Nanobody mutations at a helix and strand surface of acylphosphatase

A lysine on one helix of acylphosphatase from Lactobacillaceae offers a binder both a positive charge and a long hydrocarbon stem. Nearby runs a strand in which valines alternate with polar residues. The binder facing this surface is a nanobody, numbered sequentially along its chain.

Target sequence: MLNYLILVSGRVQGVGFRYFTWQLAKDAGLMGTVRNLDDGRVEIVAQGPAKALRQFLFSIKAGPSPYAKVTKVQVKEQNLADFSSFEITN

Starting nanobody: EVQLVESGGGVVQPGGSLRLSCVASRIDYRMEIMAWYRQTPGNQRDWLATINDEGDADYADSVKGRFTVSRDNAKNTVYLQMNSLRPEDTALYYCRDLLQGYWGQGTLVTVSS

Modelled complex:
């Protein structure tokens, strides 16, 4: 079990990116959150098995839709937290 | 298939510095999101730093301000500059490709008076 803080830059707000992130996380069985930041980035907290997180990170970096363009992905590993679901929080 | 090879470990006094390197074995392999970990005997590997393909770095609180991760894409190499080393930094240091899941074999750093 790992926890990643993922910061996504590019054309990622107002283009359905959080919804696609939420769907990808649910399909992968990941817990956590996704939200827009005031600086135009999207913040993702994703927690789950290492293999699921690796596949999720790959999909995020590739970009989940033709309307979203991911230009940078930053990853920080965090301590495990208590989650019961994966949610959009902002 | 792809092997990551760490080097640059050794014995250093407290307060000293070392620079670690992580080189990929295949020329057609591109490093993307790379990370450094360390491990002491009997413990799990601890994350230290991540660097993305744009050169943006993130650090664990325990090493922030002392360690710097960098990359040279022309040499397919990632570096870890370790300054102000402490006895607690004694460990086996690993690099990893976070997208492909590859690990290196590790390089030993010993901080001892």

At the outset, the nanobody's CDR2 lies along the target strand from Lys72 to Lys76, while its Ile33, Asp53 and Leu99 meet the helical lysine, Lys61. Each trial mutates the best nanobody so far, called the incumbent. All structures are predicted, and every effect comes from comparing modelled interfaces, with nothing measured.

Trial 1. Next to the incumbent, the variant with isoleucine in place of Asp56 is predicted to bind about equally well. This CDR2 aspartate forms a salt bridge with target Lys72 and rests against target Gln74. Isoleucine packs against both, so nonpolar contact may make up for the lost charge pair. Asp56 stays.

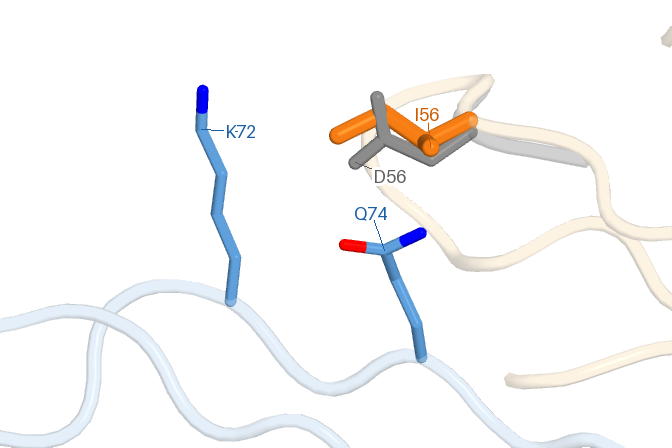
Isoleucine in place of Asp56 beside target Lys72 and Gln74, with the old side chain gray, the new one orange and target residues blue. The close-ups each come from a single predicted structure, whose polar contacts are dashed; the text counts only contacts that most of the models share.

Trial 2. With lysine in place of Arg96, the modelled complex strengthens. The CDR3 arginine sits close to the like charge of target Arg54, whereas lysine only grazes target Tyr4. Since both are positive, the gain probably comes from moving the charge away from Arg54. Lys96 is carried forward.

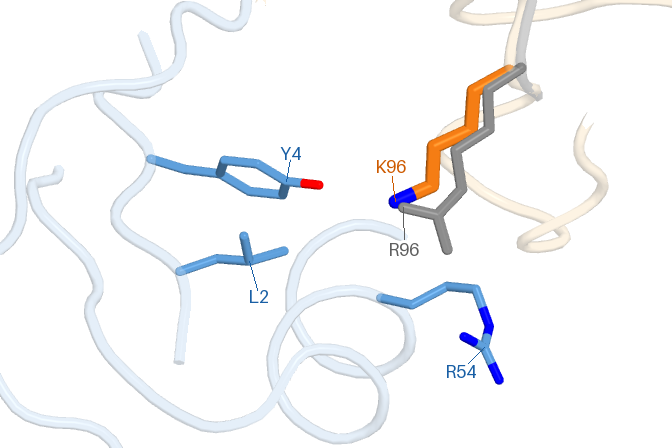
Lysine in place of Arg96, with target Leu2, Tyr4 and Arg54.

Trial 3. Putting asparagine in place of Asp58 should make binding weaker. In the incumbent, this CDR2 aspartate hydrogen-bonds to target Gln74 and lies against target Lys76. Asparagine keeps only the Lys76 contact here, suggesting that the hydrogen bond is lost with nothing to replace it. Asp58 is retained.

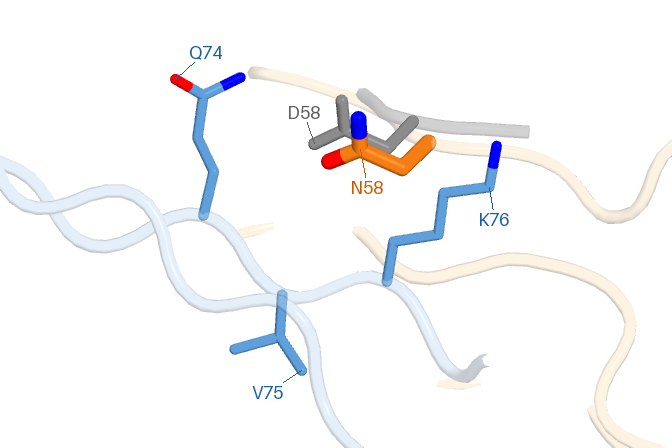
Asparagine in place of Asp58, with target Gln74, Val75 and Lys76.

Trial 4. The next variant has serine in place of Glu32, leucine in place of Ile33, serine in place of Asp53 and phenylalanine in place of Leu99. Together they greatly harm predicted binding, and no reliable pose emerges. All four original residues meet target Lys61: Glu32 faintly, Asp53 through a salt bridge, and Ile33 and Leu99 by packing. Disturbing so much around one lysine may explain the loss, but no single mutation can be blamed. None is kept.

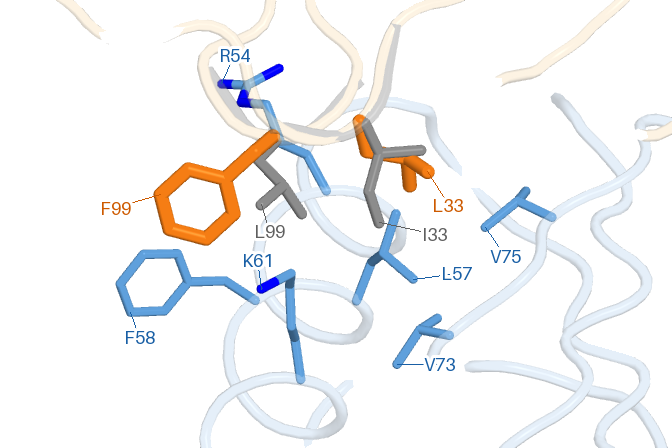
Phenylalanine in place of Leu99 and leucine in place of Ile33, overlaid on the earlier pose with target Leu57, Phe58, Lys61, Val73 and Val75.

Trial 5. Engagement of the target by the variant with leucine in place of Asp58 is predicted to intensify. Leucine gives up the hydrogen bond to target Gln74 but packs along Gln74, Val75 and Lys76. This broader nonpolar contact plausibly supplies the compensation that asparagine lacked in trial 3. Leu58 joins the incumbent.

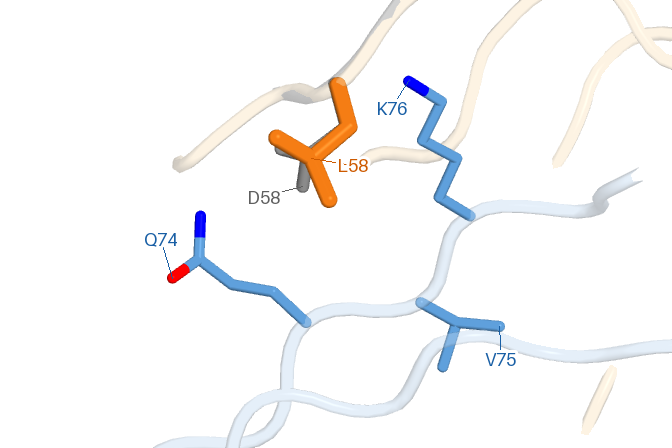
Leucine in place of Asp58, with target Gln74, Val75 and Lys76.

Trial 6. Compared with the incumbent, the variant with aspartate in place of Glu32 is expected to bind about as well. By now this CDR1 glutamate forms a salt bridge with target Lys61. The shorter aspartate keeps the bridge and also packs against the lysine, so either acid appears to serve. Glu32 remains.

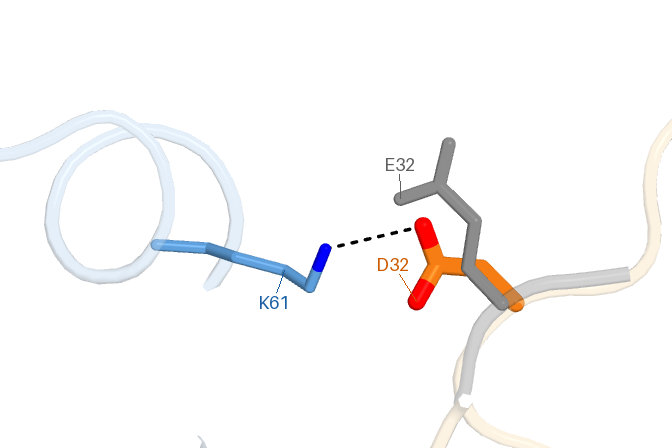
Aspartate in place of Glu32, with target Lys61.

Trial 7. With glutamate in place of Asp53, histidine in place of Glu54, asparagine in place of Leu58 and isoleucine in place of Leu98, the predicted complex strengthens. Glu53 preserves the salt bridge to target Lys61. His54 rests on target Lys72, as its predecessor did, and adds a hydrogen bond to the backbone of target Thr71. Asn58 gives up leucine's contact with target Val75, still touches Lys76, and makes the Gln74 hydrogen bond it lacked in trial 3. In CDR3, residue 98 moves from target Val75 to Tyr4. The added hydrogen bonds may help, but the credit belongs to the set, and all four are carried forward.

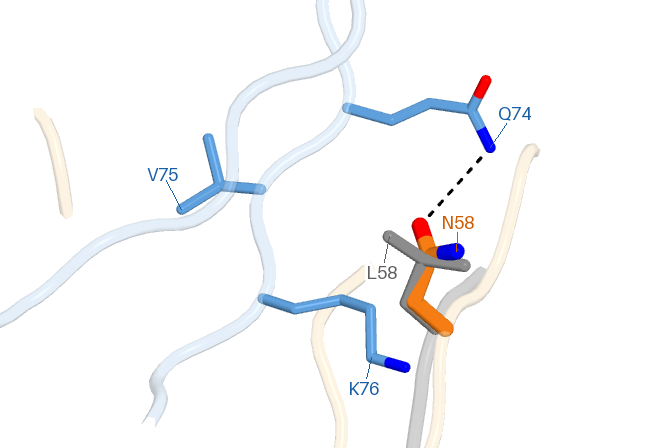
Asparagine in place of Leu58, with target Gln74, Val75 and Lys76.

Trial 8. Introducing methionine in place of Ile33, valine in place of Asp56, alanine in place of Ile98 and isoleucine in place of Leu99 should make binding much weaker. The variant cannot be placed on the target with confidence. In the incumbent, Ile33 of CDR1 packs against target Lys61, Val73 and Val75, and Leu99 of CDR3 against target Leu57 and Lys61. Reshaping both may spoil a close fit, although the mutations also remove the charge that pairs with target Lys72 and shorten the side chain on target Tyr4. The incumbent stands.

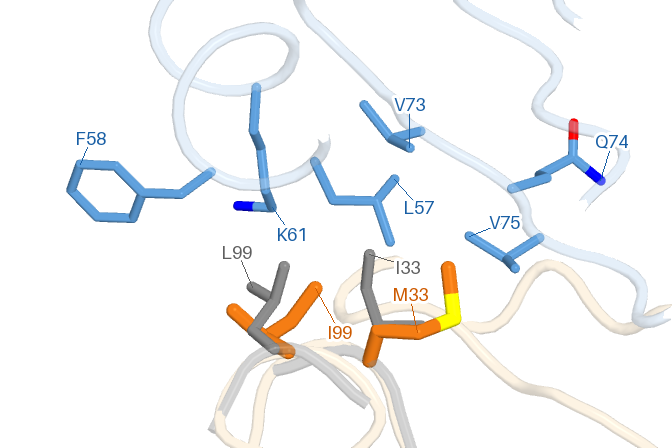
Methionine in place of Ile33 and isoleucine in place of Leu99, overlaid on the earlier pose with target Leu57, Phe58, Lys61, Val73, Gln74 and Val75.

Trial 9. Consider tyrosine in place of Glu32, asparagine in place of Thr50, methionine in place of Asn58 and leucine in place of Ile98. The combination sharply impairs predicted binding and leaves the pose uncertain. It removes an acid paired with target Lys61 and the amide bonded to target Gln74. It also replaces Thr50 of CDR2, which both packs on target Val75 and hydrogen-bonds to its backbone, a double role that asparagine may not fill. The causes cannot be separated, and the set is dropped.

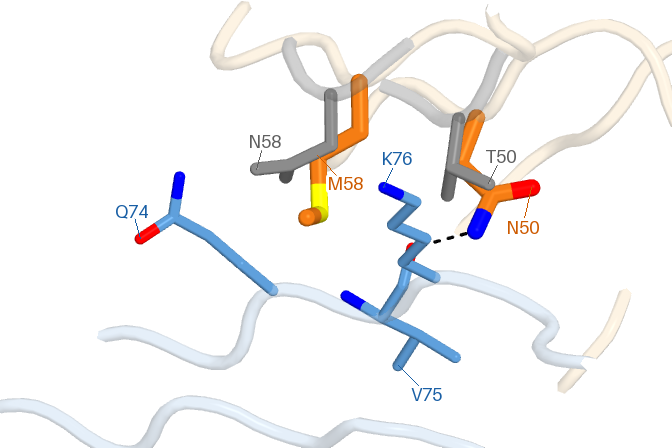
Methionine in place of Asn58 and asparagine in place of Thr50, with target Gln74, Val75 and Lys76.

Trial 10. Engagement by the variant with arginine in place of Glu53, aspartate in place of Asn58, arginine in place of Lys96 and asparagine in place of Gly101 is predicted to wane steeply. No dependable pose is found. Arg53 puts a positive charge where an acid paired with target Lys61, and Arg96 restores the residue that sat near target Arg54, which Gly101 also brushes. Repulsion is a reasonable but unproven explanation. The incumbent is unchanged.

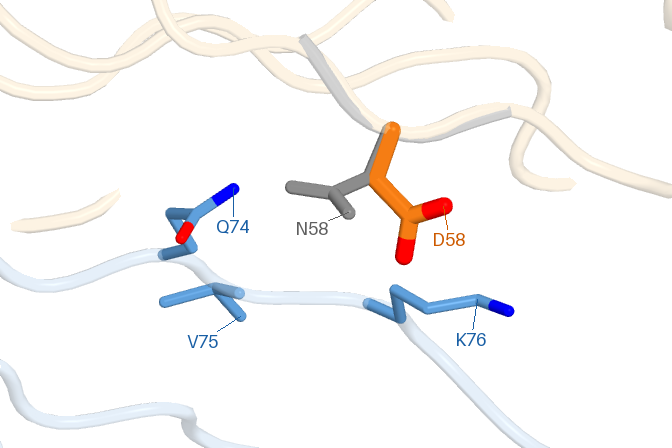
Aspartate in place of Asn58, overlaid on the earlier pose with target Gln74, Val75 and Lys76.

Trial 11. Relative to the incumbent, the variant with valine in place of Asn52, tyrosine in place of Asn58, tyrosine in place of Ile98 and aspartate in place of Gln100 is predicted to bind far worse. Its position on the target is unresolved. Valine's side chain cannot reproduce the hydrogen bond from Asn52 to the backbone of target Val73, and two aromatic rings may crowd the interface. Gln100 had only skimmed target Arg54. All four are discarded.

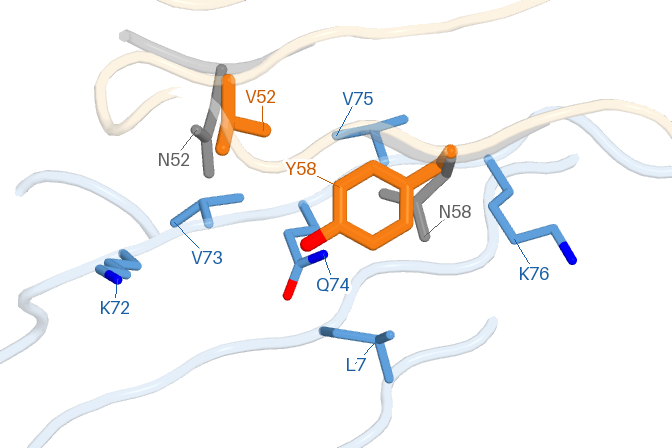
Tyrosine in place of Asn58 and valine in place of Asn52, overlaid on the earlier pose with target Lys72, Val73, Gln74, Val75 and Lys76.

Trial 12. With alanine in place of Glu53, the modelled complex weakens greatly. The salt bridge to target Lys61 disappears, and alanine finds no lasting contact. The pose also shifts: binder Ile33 leaves Lys61, framework Tyr37 stops packing on target Glu77, and His54 loses its bond to the target Thr71 backbone. Such widespread effects of one mutation suggest that the charge pair holds the nanobody in register. Glu53 stays.

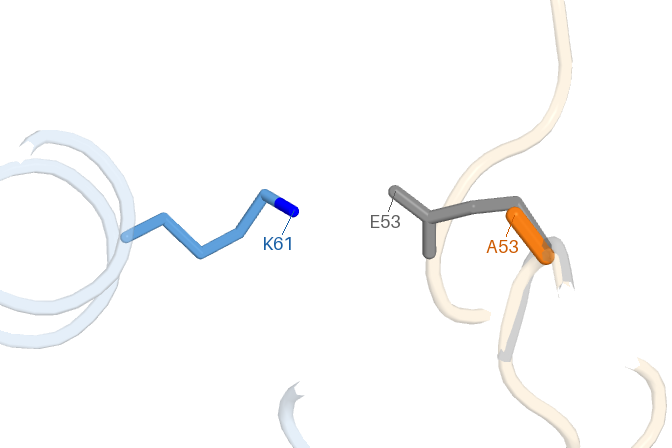
Alanine in place of Glu53, with target Lys61.

Trial 13. Putting leucine in place of Ile98 should make little difference to binding. The side chain moves from target Tyr4 back to Val75. Binder Leu99 gains contact with target Phe58, while binder Tyr37 and Asn58 lose their packing on target Glu77 and Lys76, respectively. These changes seem to balance, and Ile98 is retained.

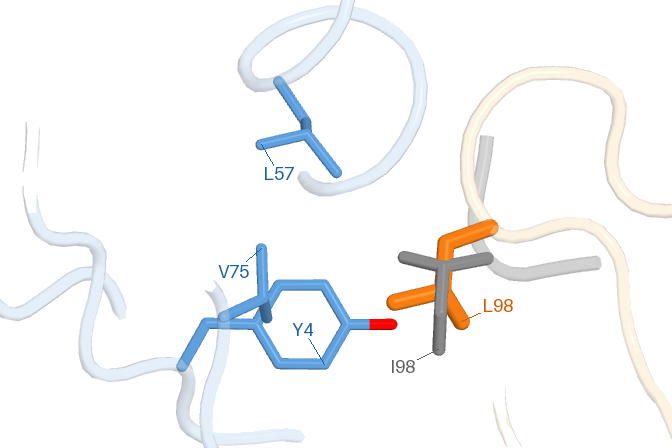
Leucine in place of Ile98, with target Tyr4, Leu57 and Val75.

Trial 14. Next comes lysine in place of Leu99. It severely reduces predicted binding, and no trustworthy pose remains. Leucine lies against target Leu57 and Lys61 on the helix. Lysine would bring a positive charge to a nonpolar contact beside another lysine, which probably accounts for the loss. Leu99 is kept.

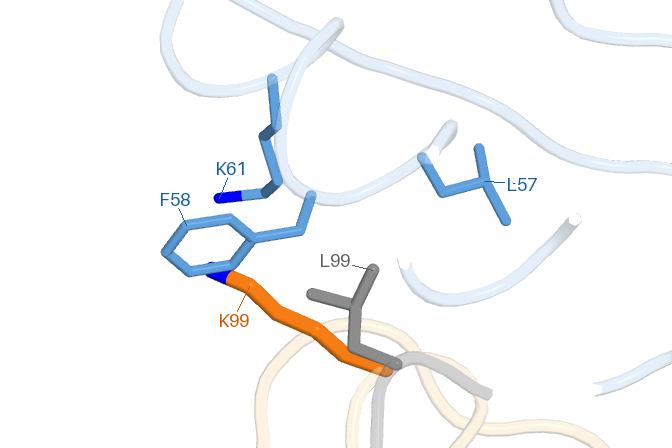
Lysine in place of Leu99, overlaid on the earlier pose with target Leu57, Phe58 and Lys61.

Trial 15. Engagement by the variant with histidine in place of Asn52, aspartate in place of Glu53, glutamate in place of Asp56 and threonine in place of Ala57 is expected to fall sharply. The model settles on no convincing pose. Both acids keep their charge, Asp53 paired with target Lys61 in earlier designs, and Ala57 has no consistent target contact. Histidine may disrupt the bond to the target Val73 backbone, but the contacts do not establish a cause. The set is rejected.

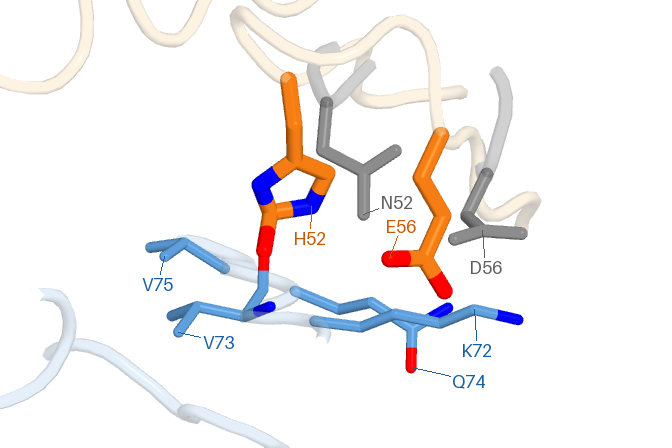
Histidine in place of Asn52 and glutamate in place of Asp56, with target Lys72, Val73, Gln74 and Val75.

Trial 16. Next to the incumbent, the variant with tryptophan in place of Glu53 is predicted to bind far worse, and its placement is uncertain. The large neutral ring cannot form the salt bridge to target Lys61. Since small alanine also fares badly, the missing charge is the simplest shared explanation. Glu53 remains.

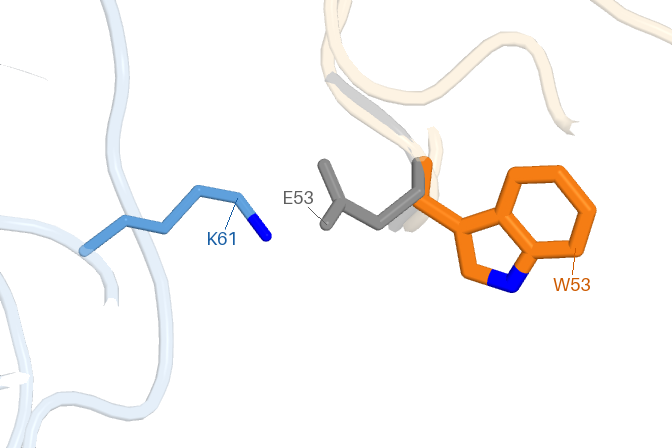
Tryptophan in place of Glu53, overlaid on the earlier pose with target Lys61.

The best design overall is that of trial 7, which differs from the start by Glu53, His54, Asn58, Lys96 and Ile98. Its interface is modelled with confidence, and it is predicted to bind far better than the starting nanobody.

Final nanobody: EVQLVESGGGVVQPGGSLRLSCVASRIDYRMEIMAWYRQTPGNQRDWLATINEHGDANYADSVKGRFTVSRDNAKNTVYLQMNSLRPEDTALYYCKDILQGYWGQGTLVTVSS

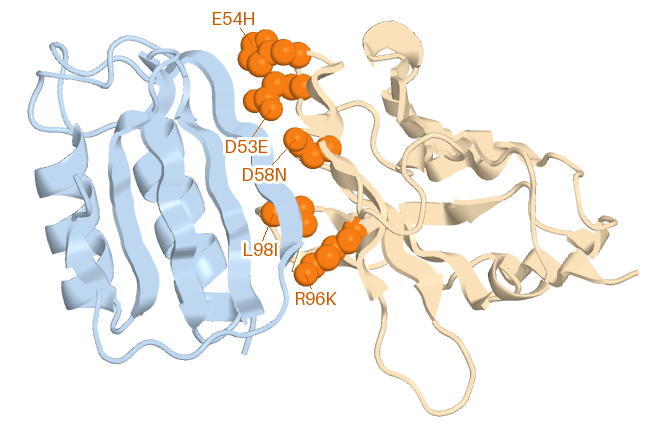
The whole final complex, with the target pale blue, the binder pale orange and side chains that differ from the start as orange spheres.

The predictions favor a binder that surrounds target Lys61 with acids and aliphatic side chains. The clearest needs are an acid at binder position 53 and a nonpolar residue such as leucine at 99. Either acid serves at 32, and Ile33 spans the helix and strand. Along the target strand, the favored design bonds to the backbone through Thr50, Asn52 and His54, while framework Tyr37 and Trp47 cover the end at target Lys76 and Glu77, although none of these is tested alone.

Other binder positions allow more choice. Position 56 accepts aspartate or isoleucine, 98 accepts leucine or isoleucine, and 58 does best with either broad packing or a hydrogen bond to target Gln74, depending on its surroundings. The predictions argue against losing the charge at 53, placing a positive charge at 99, or holding an arginine at 96 close to target Arg54.